# Antibody Fv replacements against a Mycobacteriaceae excisionase family DNA-binding protein

Target: MAKKPRTVQPGTYLSIPEVALLIGVTEFSVREMIKDGRLKAYCLGPRIVRLKRDEVESAWQPYGVAR

Starting Fv, with heavy (HC) and light (LC) chains each numbered sequentially: VH: QVQLQESGPGLVKPSETLSLTCTVSGGSVSGKFSQWGWIRQPPGKGLEWIGSIVGFRNTRYNPSLKSRVTISVDTSKNQFSLKMNSMTAADTAVYYCARIRLYPEDEESGHHGLYFDYWGQGTLVTVSS VL: QSALTQPPSVSGAPGQRVAISCTGSSANIGGGGAVHWYQQLPRTAPKLLIYGNSNRPSGVPDRFSGSQSGTSASLVITGLQPEDEADYFCQSYDRGGDTIVFGTGTKVTVL

Co-folded model of the target and the binder:
């Protein structure tokens, strides 16, 4: 069975630690971005918080915070 | 195919600053989630991650080196760079630049991390008086 | 933040099987840190061999396989060939230190 490539796929869900690695910030920062609405998160089960990779990539701006 | 090439001085005097540049070809250094890293290897020894940069601004550094390391991107030249202050003999090593990829491909794995899919050929930096 | 532990060396005859262990902690491999493997032939740069515990990039022969369990991982080479003589490094991400960590390295010798 072929393994998935390293390329970005629409609809891929990432955990908070994975988003922190993707955008180069701390997990705390990711949680703060969810709390204040800069990032959208989904509850996919009890205590299961995930973010969609394509939505994280679309939300990211070089000056990325409301300016 | 992405290719990376290190350039810079092969000899540095103690207490001076090392400046290395990695030229990226066959791809772009710029992109909001492009990740690039520096790794070193003392002769006959193992690999040590120095640091990385994401989206040409967010950096992570090895805590043991953080006080003397700066990594930056120059999008106009399609390059990224390493600056390391206060060099000593212990810093003699082959220095590699590399492209970083995020794992996973999906949540079903339950695992995550960063890996280096393309490496430069390496450049030996000797710190000697 | 300690390195991941690997045996310093392993050896085998051509055609045989060798295994290289990579032992970490709950802060890295045991905490969901995927394990990646690199082959470094003499006087060359490391090359990606396995990523995400068990995935082979294009061009890597299927005699190389990786696995992970608990706080440890393993690289297995079957049908050992003379060209497999190299140094092998595992690598993971350590959430405790927010760092990329490499294994101590294993020299594979083909007898």
């Amino acid at each position: 069975m072929a393994k998935k490539p390293r390329t970005v796929q629409p609809g891929t869900y990432l955990s908070i630690p994975e988003v922190a690695l993707l955008i180069g910030v701390t997990e705390f920062s990711v949680r703060e971005m969810i709390k204040d609405g800069r990032l959208k998160a989904y509850c996919l089960g009890p205590r299961i918080v995930r973010l969609k990779r394509d939505e994280v990539e679309s939300a990211w701006q070089p000056y990325g915070v409301a300016r | 195919q992405v290719q990376l090439q290190e350039s810079g001085p092969g000899l540095v005097k103690p207490s001076e600053t090392l400046s290395l540049t990695c030229t990226v070809s066959g791809g772009s250094v710029s992109g909001k989630f492009s990740q690039w890293g520096w790794i070193r290897q003392p002769p006959g020894k193992g690999l040590e991650w120095i640091g990385s940069i994401v989206g040409f601004r967010n950096t992570r550094y090895n805590p043991s080196l953080k006080s003397r390391v700066t990594i930056s991107v120059d999008t106009s030249k399609n390059q990224f760079s390493l600056k390391m202050n206060s060099m000593t003999a212990a810093d003699t090593a082959v220095y590699y630049c590399a492209r970083i990829r995020l794992y996973p491909e999906d949540e079903e794995s339950g695992h995550h991390g960063l890996y280096f899919d393309y490496w430069g050929q390496g450049t030996l930096v000797t710190v000697s008086s | 933040q300690s390195a991941l532990t690997q045996p310093p060396s392993v050896s085998g005859a051509p055609g045989q099987r060798v295994a290289i262990s990579c032992t970490g902690s709950s802060a890295n491999i045991g905490g969901g840190g995927a394990v990646h493997w690199y082959q470094q032939l003499p006087r060359t740069a490391p090359k990606l061999l396995i990523y995400g515990n068990s995935n082979r990039p294009s061009g890597v022969p299927d005699r190389f396989s990786g696995s992970q369990s608990g706080t440890s991982a393993s690289l297995v080479i079957t049908g050992l060939q003379p060209e497999d003589e190299a140094d092998y490094f595992c690598q993971s991400y350590d959430r405790g230190g927010d760092t990329i960590v490499f294994g101590t390295g294993t020299k594979v010798t083909v007898l």

The structures were predicted and every binding outcome was inferred from them, with nothing measured.

## The CDR3 loops

The first mutant combined HC P104->D in CDR-H3 with LC Y93->A in CDR-L3. The original residues packed on target L14 and L21, respectively. Together the replacements were predicted to impair binding, so the starting Fv remained the template. No reliable pose emerged, but a charge beside one leucine and a lost ring beside the other could each have cost hydrophobic packing.

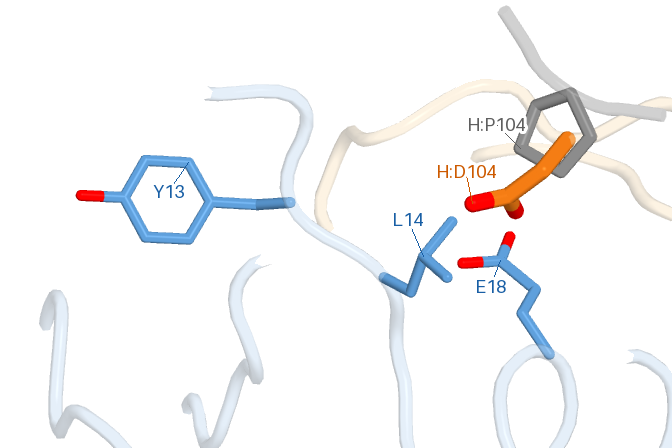
HC P104->D overlaid on the template's pose near target Y13, L14 and E18, with the old side chain gray, the new one orange and target residues blue. The close-ups each come from a single predicted structure, whose polar contacts are dashed; only those that persist from model to model count as bonds in the text.

HC D106->L and HC Y115->N changed two CDR-H3 residues with no steady hold on the target. After these replacements, the binder was predicted to bind more loosely. The complex could not be modelled confidently, and the old contacts offered no explanation.

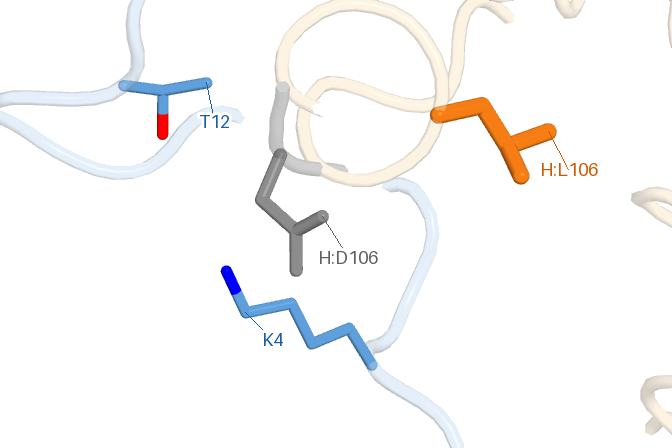
HC D106->L overlaid on the template's pose near target K4 and T12.

HC P104->V revisited the proline on target L14, alongside LC D98->E at a CDR-L3 position without a stable contact. Here predicted binding got better, and this mutant became the template. HC V104 packed on target L14 and E18, while LC E98 grazed target T26 and E27. HC H112 gained a hydrogen bond to target E18, although HC R60 lost one to the target A20 backbone and LC R95 came near the like-charged target R31. A compact hydrophobic side chain may have suited the L14 surface, but neither replacement was tested alone.

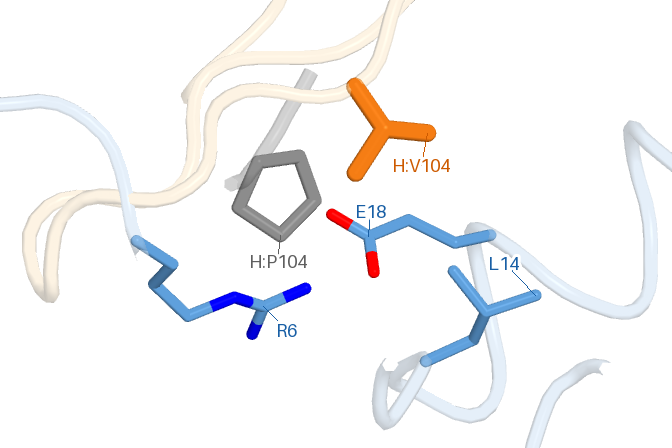
HC P104->V with target R6, L14 and E18.

## CDR-H2 and the neighbouring loops

HC T59->S removed a methyl group from a CDR-H2 residue that only brushed target G24. It made no difference to predicted binding and was not kept. Serine made no lasting contact, suggesting that the light touch had contributed little.

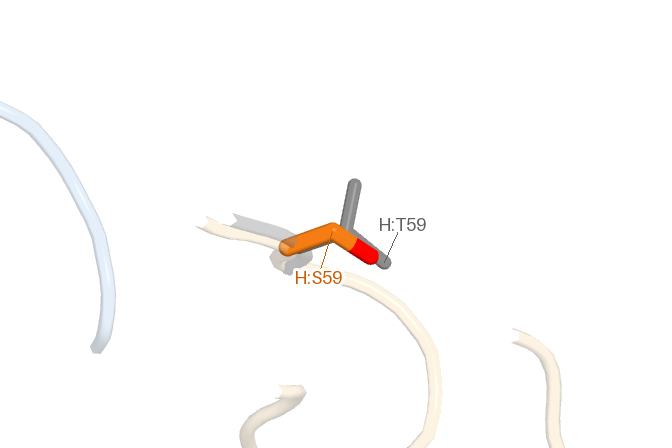
HC T59->S, with no target residue close enough to draw.

HC V104->L enlarged the side chain on target L14 and E18, while LC E98->I removed the acid grazing target T26 and E27. With both in place, the binder was expected to bind more loosely. HC L104 kept target E18 but left L14 for R6 and V8, forming a backbone hydrogen bond with R6. LC I98 only skimmed target V25 and T26, and HC H112 lost its hydrogen bond to target E18. Leucine may have shifted the loop off L14, though the LC replacement could also have been responsible.

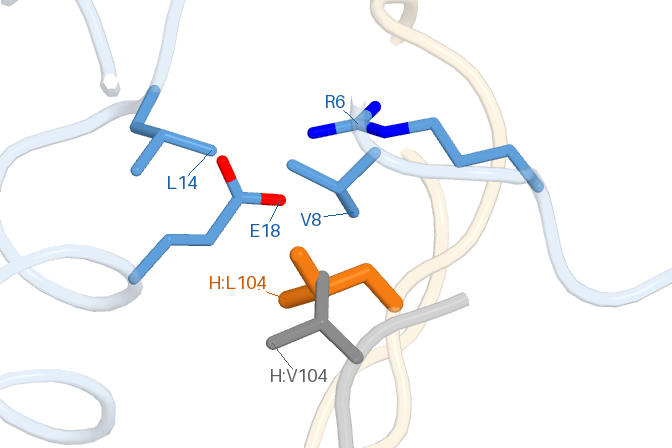
HC V104->L with target R6, V8, L14 and E18.

HC R57->E reversed the charge of a CDR-H2 residue lying against target Y63. Predicted binding stayed where it was, and so did the template. Glutamate made no steady contact, so the packing on Y63 appeared dispensable.

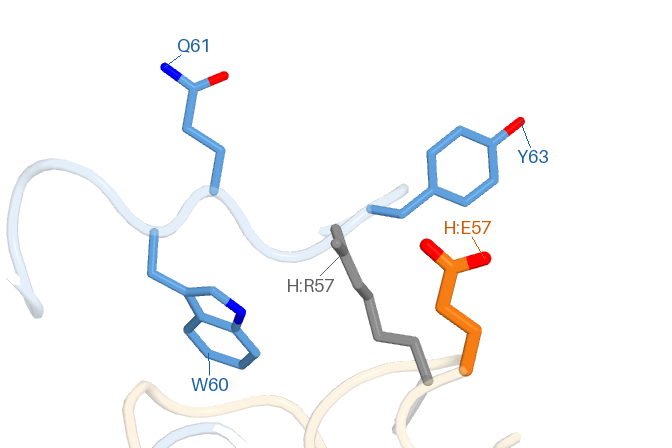
HC R57->E with target W60, Q61 and Y63.

HC V54->Y put an aromatic ring where valine had packed on target I23 and G24. This was predicted to impair binding severely. No trustworthy pose was found. Glycine lets a partner sit close to its backbone, and tyrosine was plausibly too bulky for that fit.

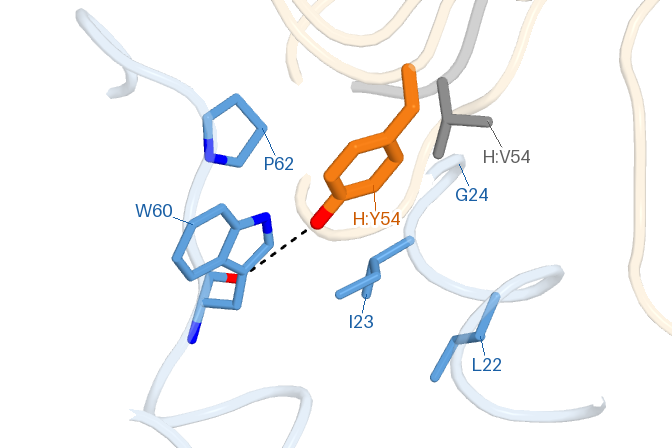
HC V54->Y with target L22, I23, G24, W60 and P62.

HC R60->E came with HC D106->S. The arginine had rested on target G24, and the aspartate had lightly touched target K4, P5, T7, Q9 and T12. After the pair, the binder was predicted to bind far more loosely, with no dependable pose. Glutamate cannot donate the hydrogen bonds to backbone carbonyls that arginine can, which may have mattered, but the loss of HC D106 could not be ruled out.

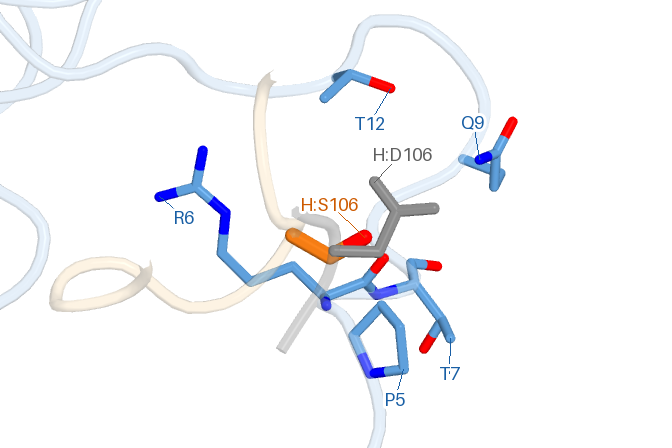
HC D106->S overlaid on the template's pose near target P5, R6, T7, Q9 and T12.

## The CDR-H3 tip and the interface edges

HC E105->A and HC E107->D altered two CDR-H3 acids, neither in steady contact with the target. Modelled binding stayed where it was, and neither was carried forward. The new residues also stayed out of contact. HC H112 lost its hydrogen bond to target E18, suggesting that this bond was not essential.

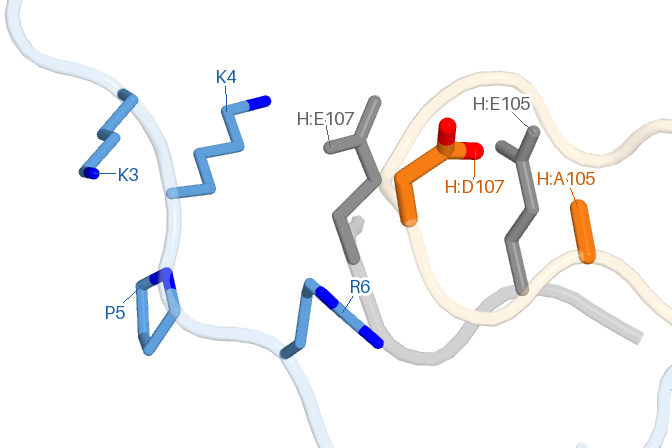
HC E107->D and HC E105->A with target K3, K4, P5 and R6.

HC G55->S, at a CDR-H2 position with no regular contact, was paired with LC E98->D, reverting the residue that grazed target T26 and E27. They made no difference to computed binding and were dropped. Neither new residue engaged the target, although HC D106 gained a salt bridge with target R6. The harmless reversion hinted that HC V104 had supplied more of the earlier gain.

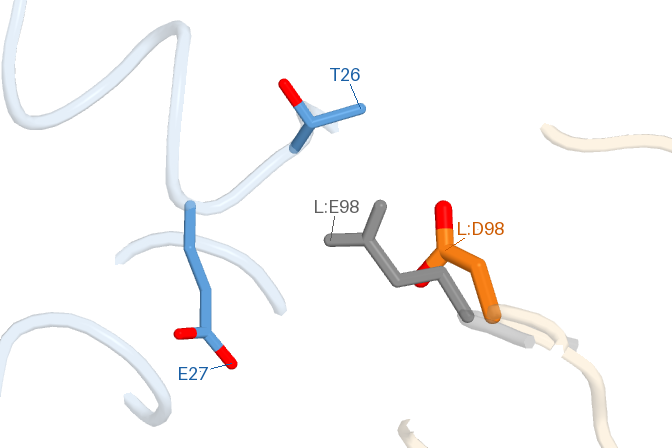
LC E98->D with target T26 and E27.

HC R57->G removed the side chain on target Y63 altogether. Afterwards the binder was expected to bind as before, so the template stood. Glycine lost that contact, while HC Q35 gained a hydrogen bond to the target L22 backbone. As with glutamate, the arginine seemed optional.

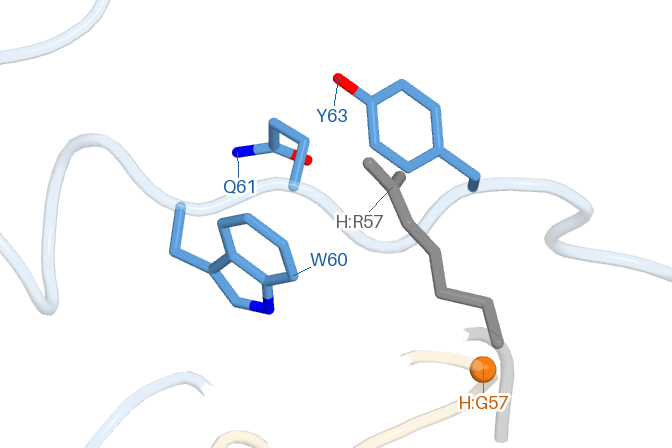
HC R57->G with target W60, Q61 and Y63.

HC N58->T was combined with HC E107->L. The asparagine had hydrogen-bonded to the target I23 backbone and packed on target G24 and W60, whereas the glutamate had no firm contact. Predicted binding stayed level, and the pair was not kept. HC T58 retained only target G24, and HC L107 brushed target Y13 and R50. Either the lost contacts mattered little or the leucine offset them.

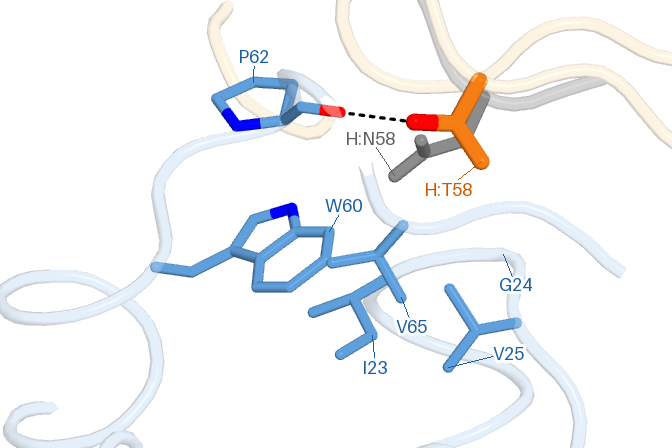
HC N58->T, with the template overlaid on the new pose, near target I23, G24, V25, W60, P62 and V65.

HC R101->Q and HC E108->R changed a CDR-H3 residue with no steady contact and one that just reached target K4. The pair was predicted to improve binding and entered the template. Neither new residue held the target, while HC K32 gained packing on target P62 and HC R60 lost it on target G24. These contacts did not explain the gain or show which replacement mattered.

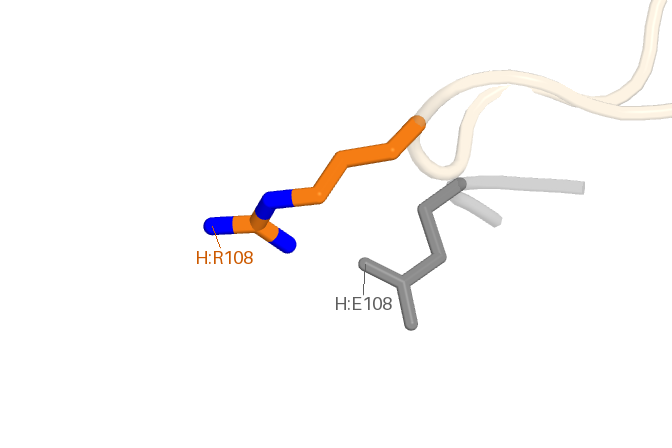
HC E108->R, with the template overlaid on the new pose and no target residue close enough to draw.

## Around the target's P17 to V25 stretch

HC R60->W replaced the arginine hydrogen-bonded to the target V25 backbone, and HC H111->Y replaced a histidine skimming target E18. After this, the binder was expected to bind far more loosely. The tryptophan barely reached target L21, the tyrosine made no steady contact, and LC E98 lost its contacts with target T26 and E27. Both mutants lacking HC R60 fared much worse, pointing to its reach and hydrogen bonding, though each carried a second replacement.

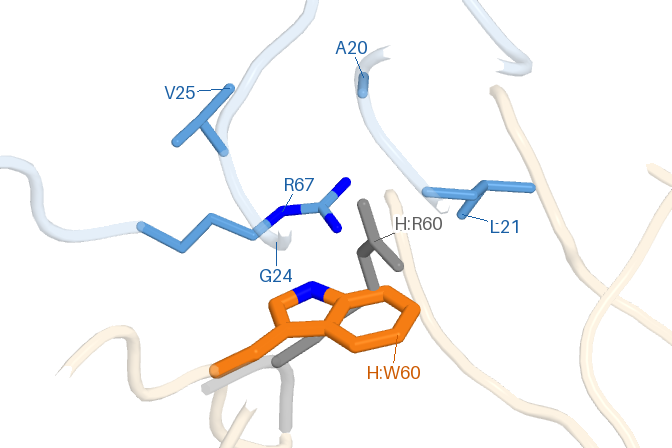
HC R60->W with target A20, L21, G24, V25 and R67.

HC H112->Y changed a CDR-H3 residue packed on target E18. Predicted binding got better, and the template took on the tyrosine. It covered target P17, E18 and L21, so the larger ring plausibly helped by burying more nonpolar surface on this helix.

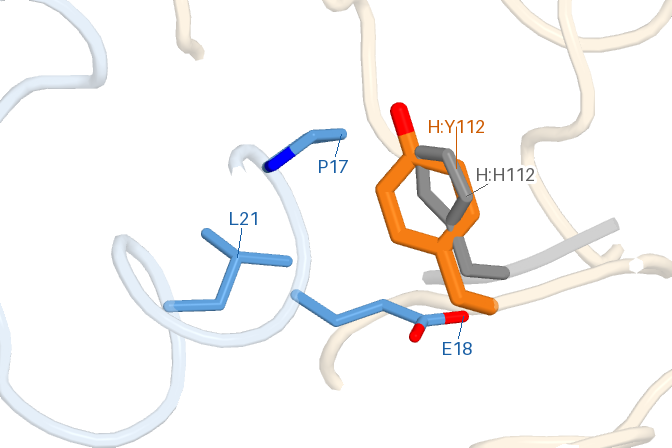
HC H112->Y with target P17, E18 and L21.

HC R108->F exchanged a charge that had no stable contact for an aromatic ring. It made no difference to modelled binding and was not adopted. Phenylalanine found no steady partner either, suggesting that a positive charge here was not behind the earlier improvement.

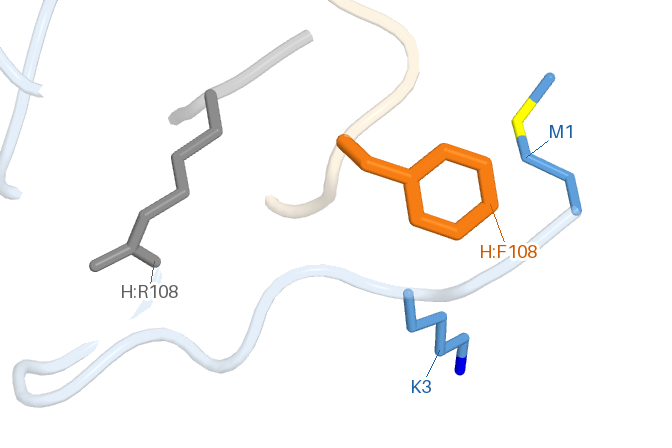
HC R108->F, with the template overlaid on the new pose, near target M1 and K3.

## What the predictions favored

The best design carried HC R101->Q, P104->V, E108->R and H112->Y, plus LC D98->E. It was predicted to bind far better than the start, with moderate confidence in the modelled interface.

Its sequence: VH: QVQLQESGPGLVKPSETLSLTCTVSGGSVSGKFSQWGWIRQPPGKGLEWIGSIVGFRNTRYNPSLKSRVTISVDTSKNQFSLKMNSMTAADTAVYYCARIQLYVEDERSGHYGLYFDYWGQGTLVTVSS VL: QSALTQPPSVSGAPGQRVAISCTGSSANIGGGGAVHWYQQLPRTAPKLLIYGNSNRPSGVPDRFSGSQSGTSASLVITGLQPEDEADYFCQSYDRGGETIVFGTGTKVTVL

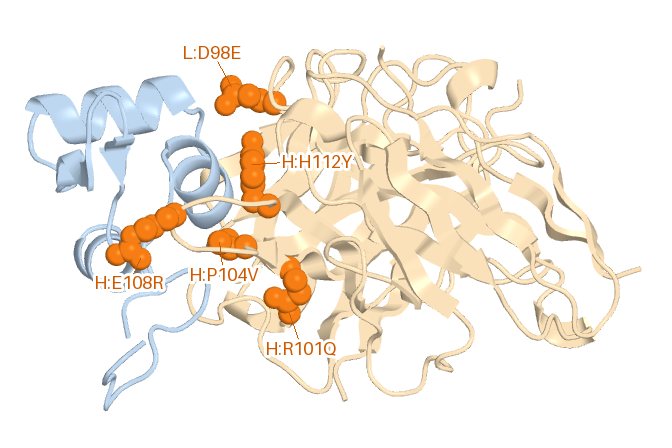
The whole final complex, with the target pale blue, the binder pale orange and side chains that differ from the start as orange spheres.

The predictions favored hydrophobic coverage of target L14 through I23. Tyrosine at HC 112, over target P17, E18 and L21, was the only gain traced to a single replacement. Compact valine appeared to suit HC 104, beside target L14. HC L102, HC L114 and LC Y93 also packed on target L21, and HC F33 covered target I23, E57 and W60, though none was tested alone.

Near target G24, the models favored small, nonpolar HC V54 and retention of HC R60, which hydrogen-bonded to the target V25 backbone. HC Q35 supplied another backbone hydrogen bond at target L21, and LC R95 a salt bridge to target E27, both untested. HC 57, 59 and 108 tolerated the alternatives tried.

The clearest thing to avoid was a bulky ring at HC 54. On evidence from paired replacements, the predictions also disfavored aspartate or leucine at HC 104 and the loss of HC R60, HC D106 or LC Y93.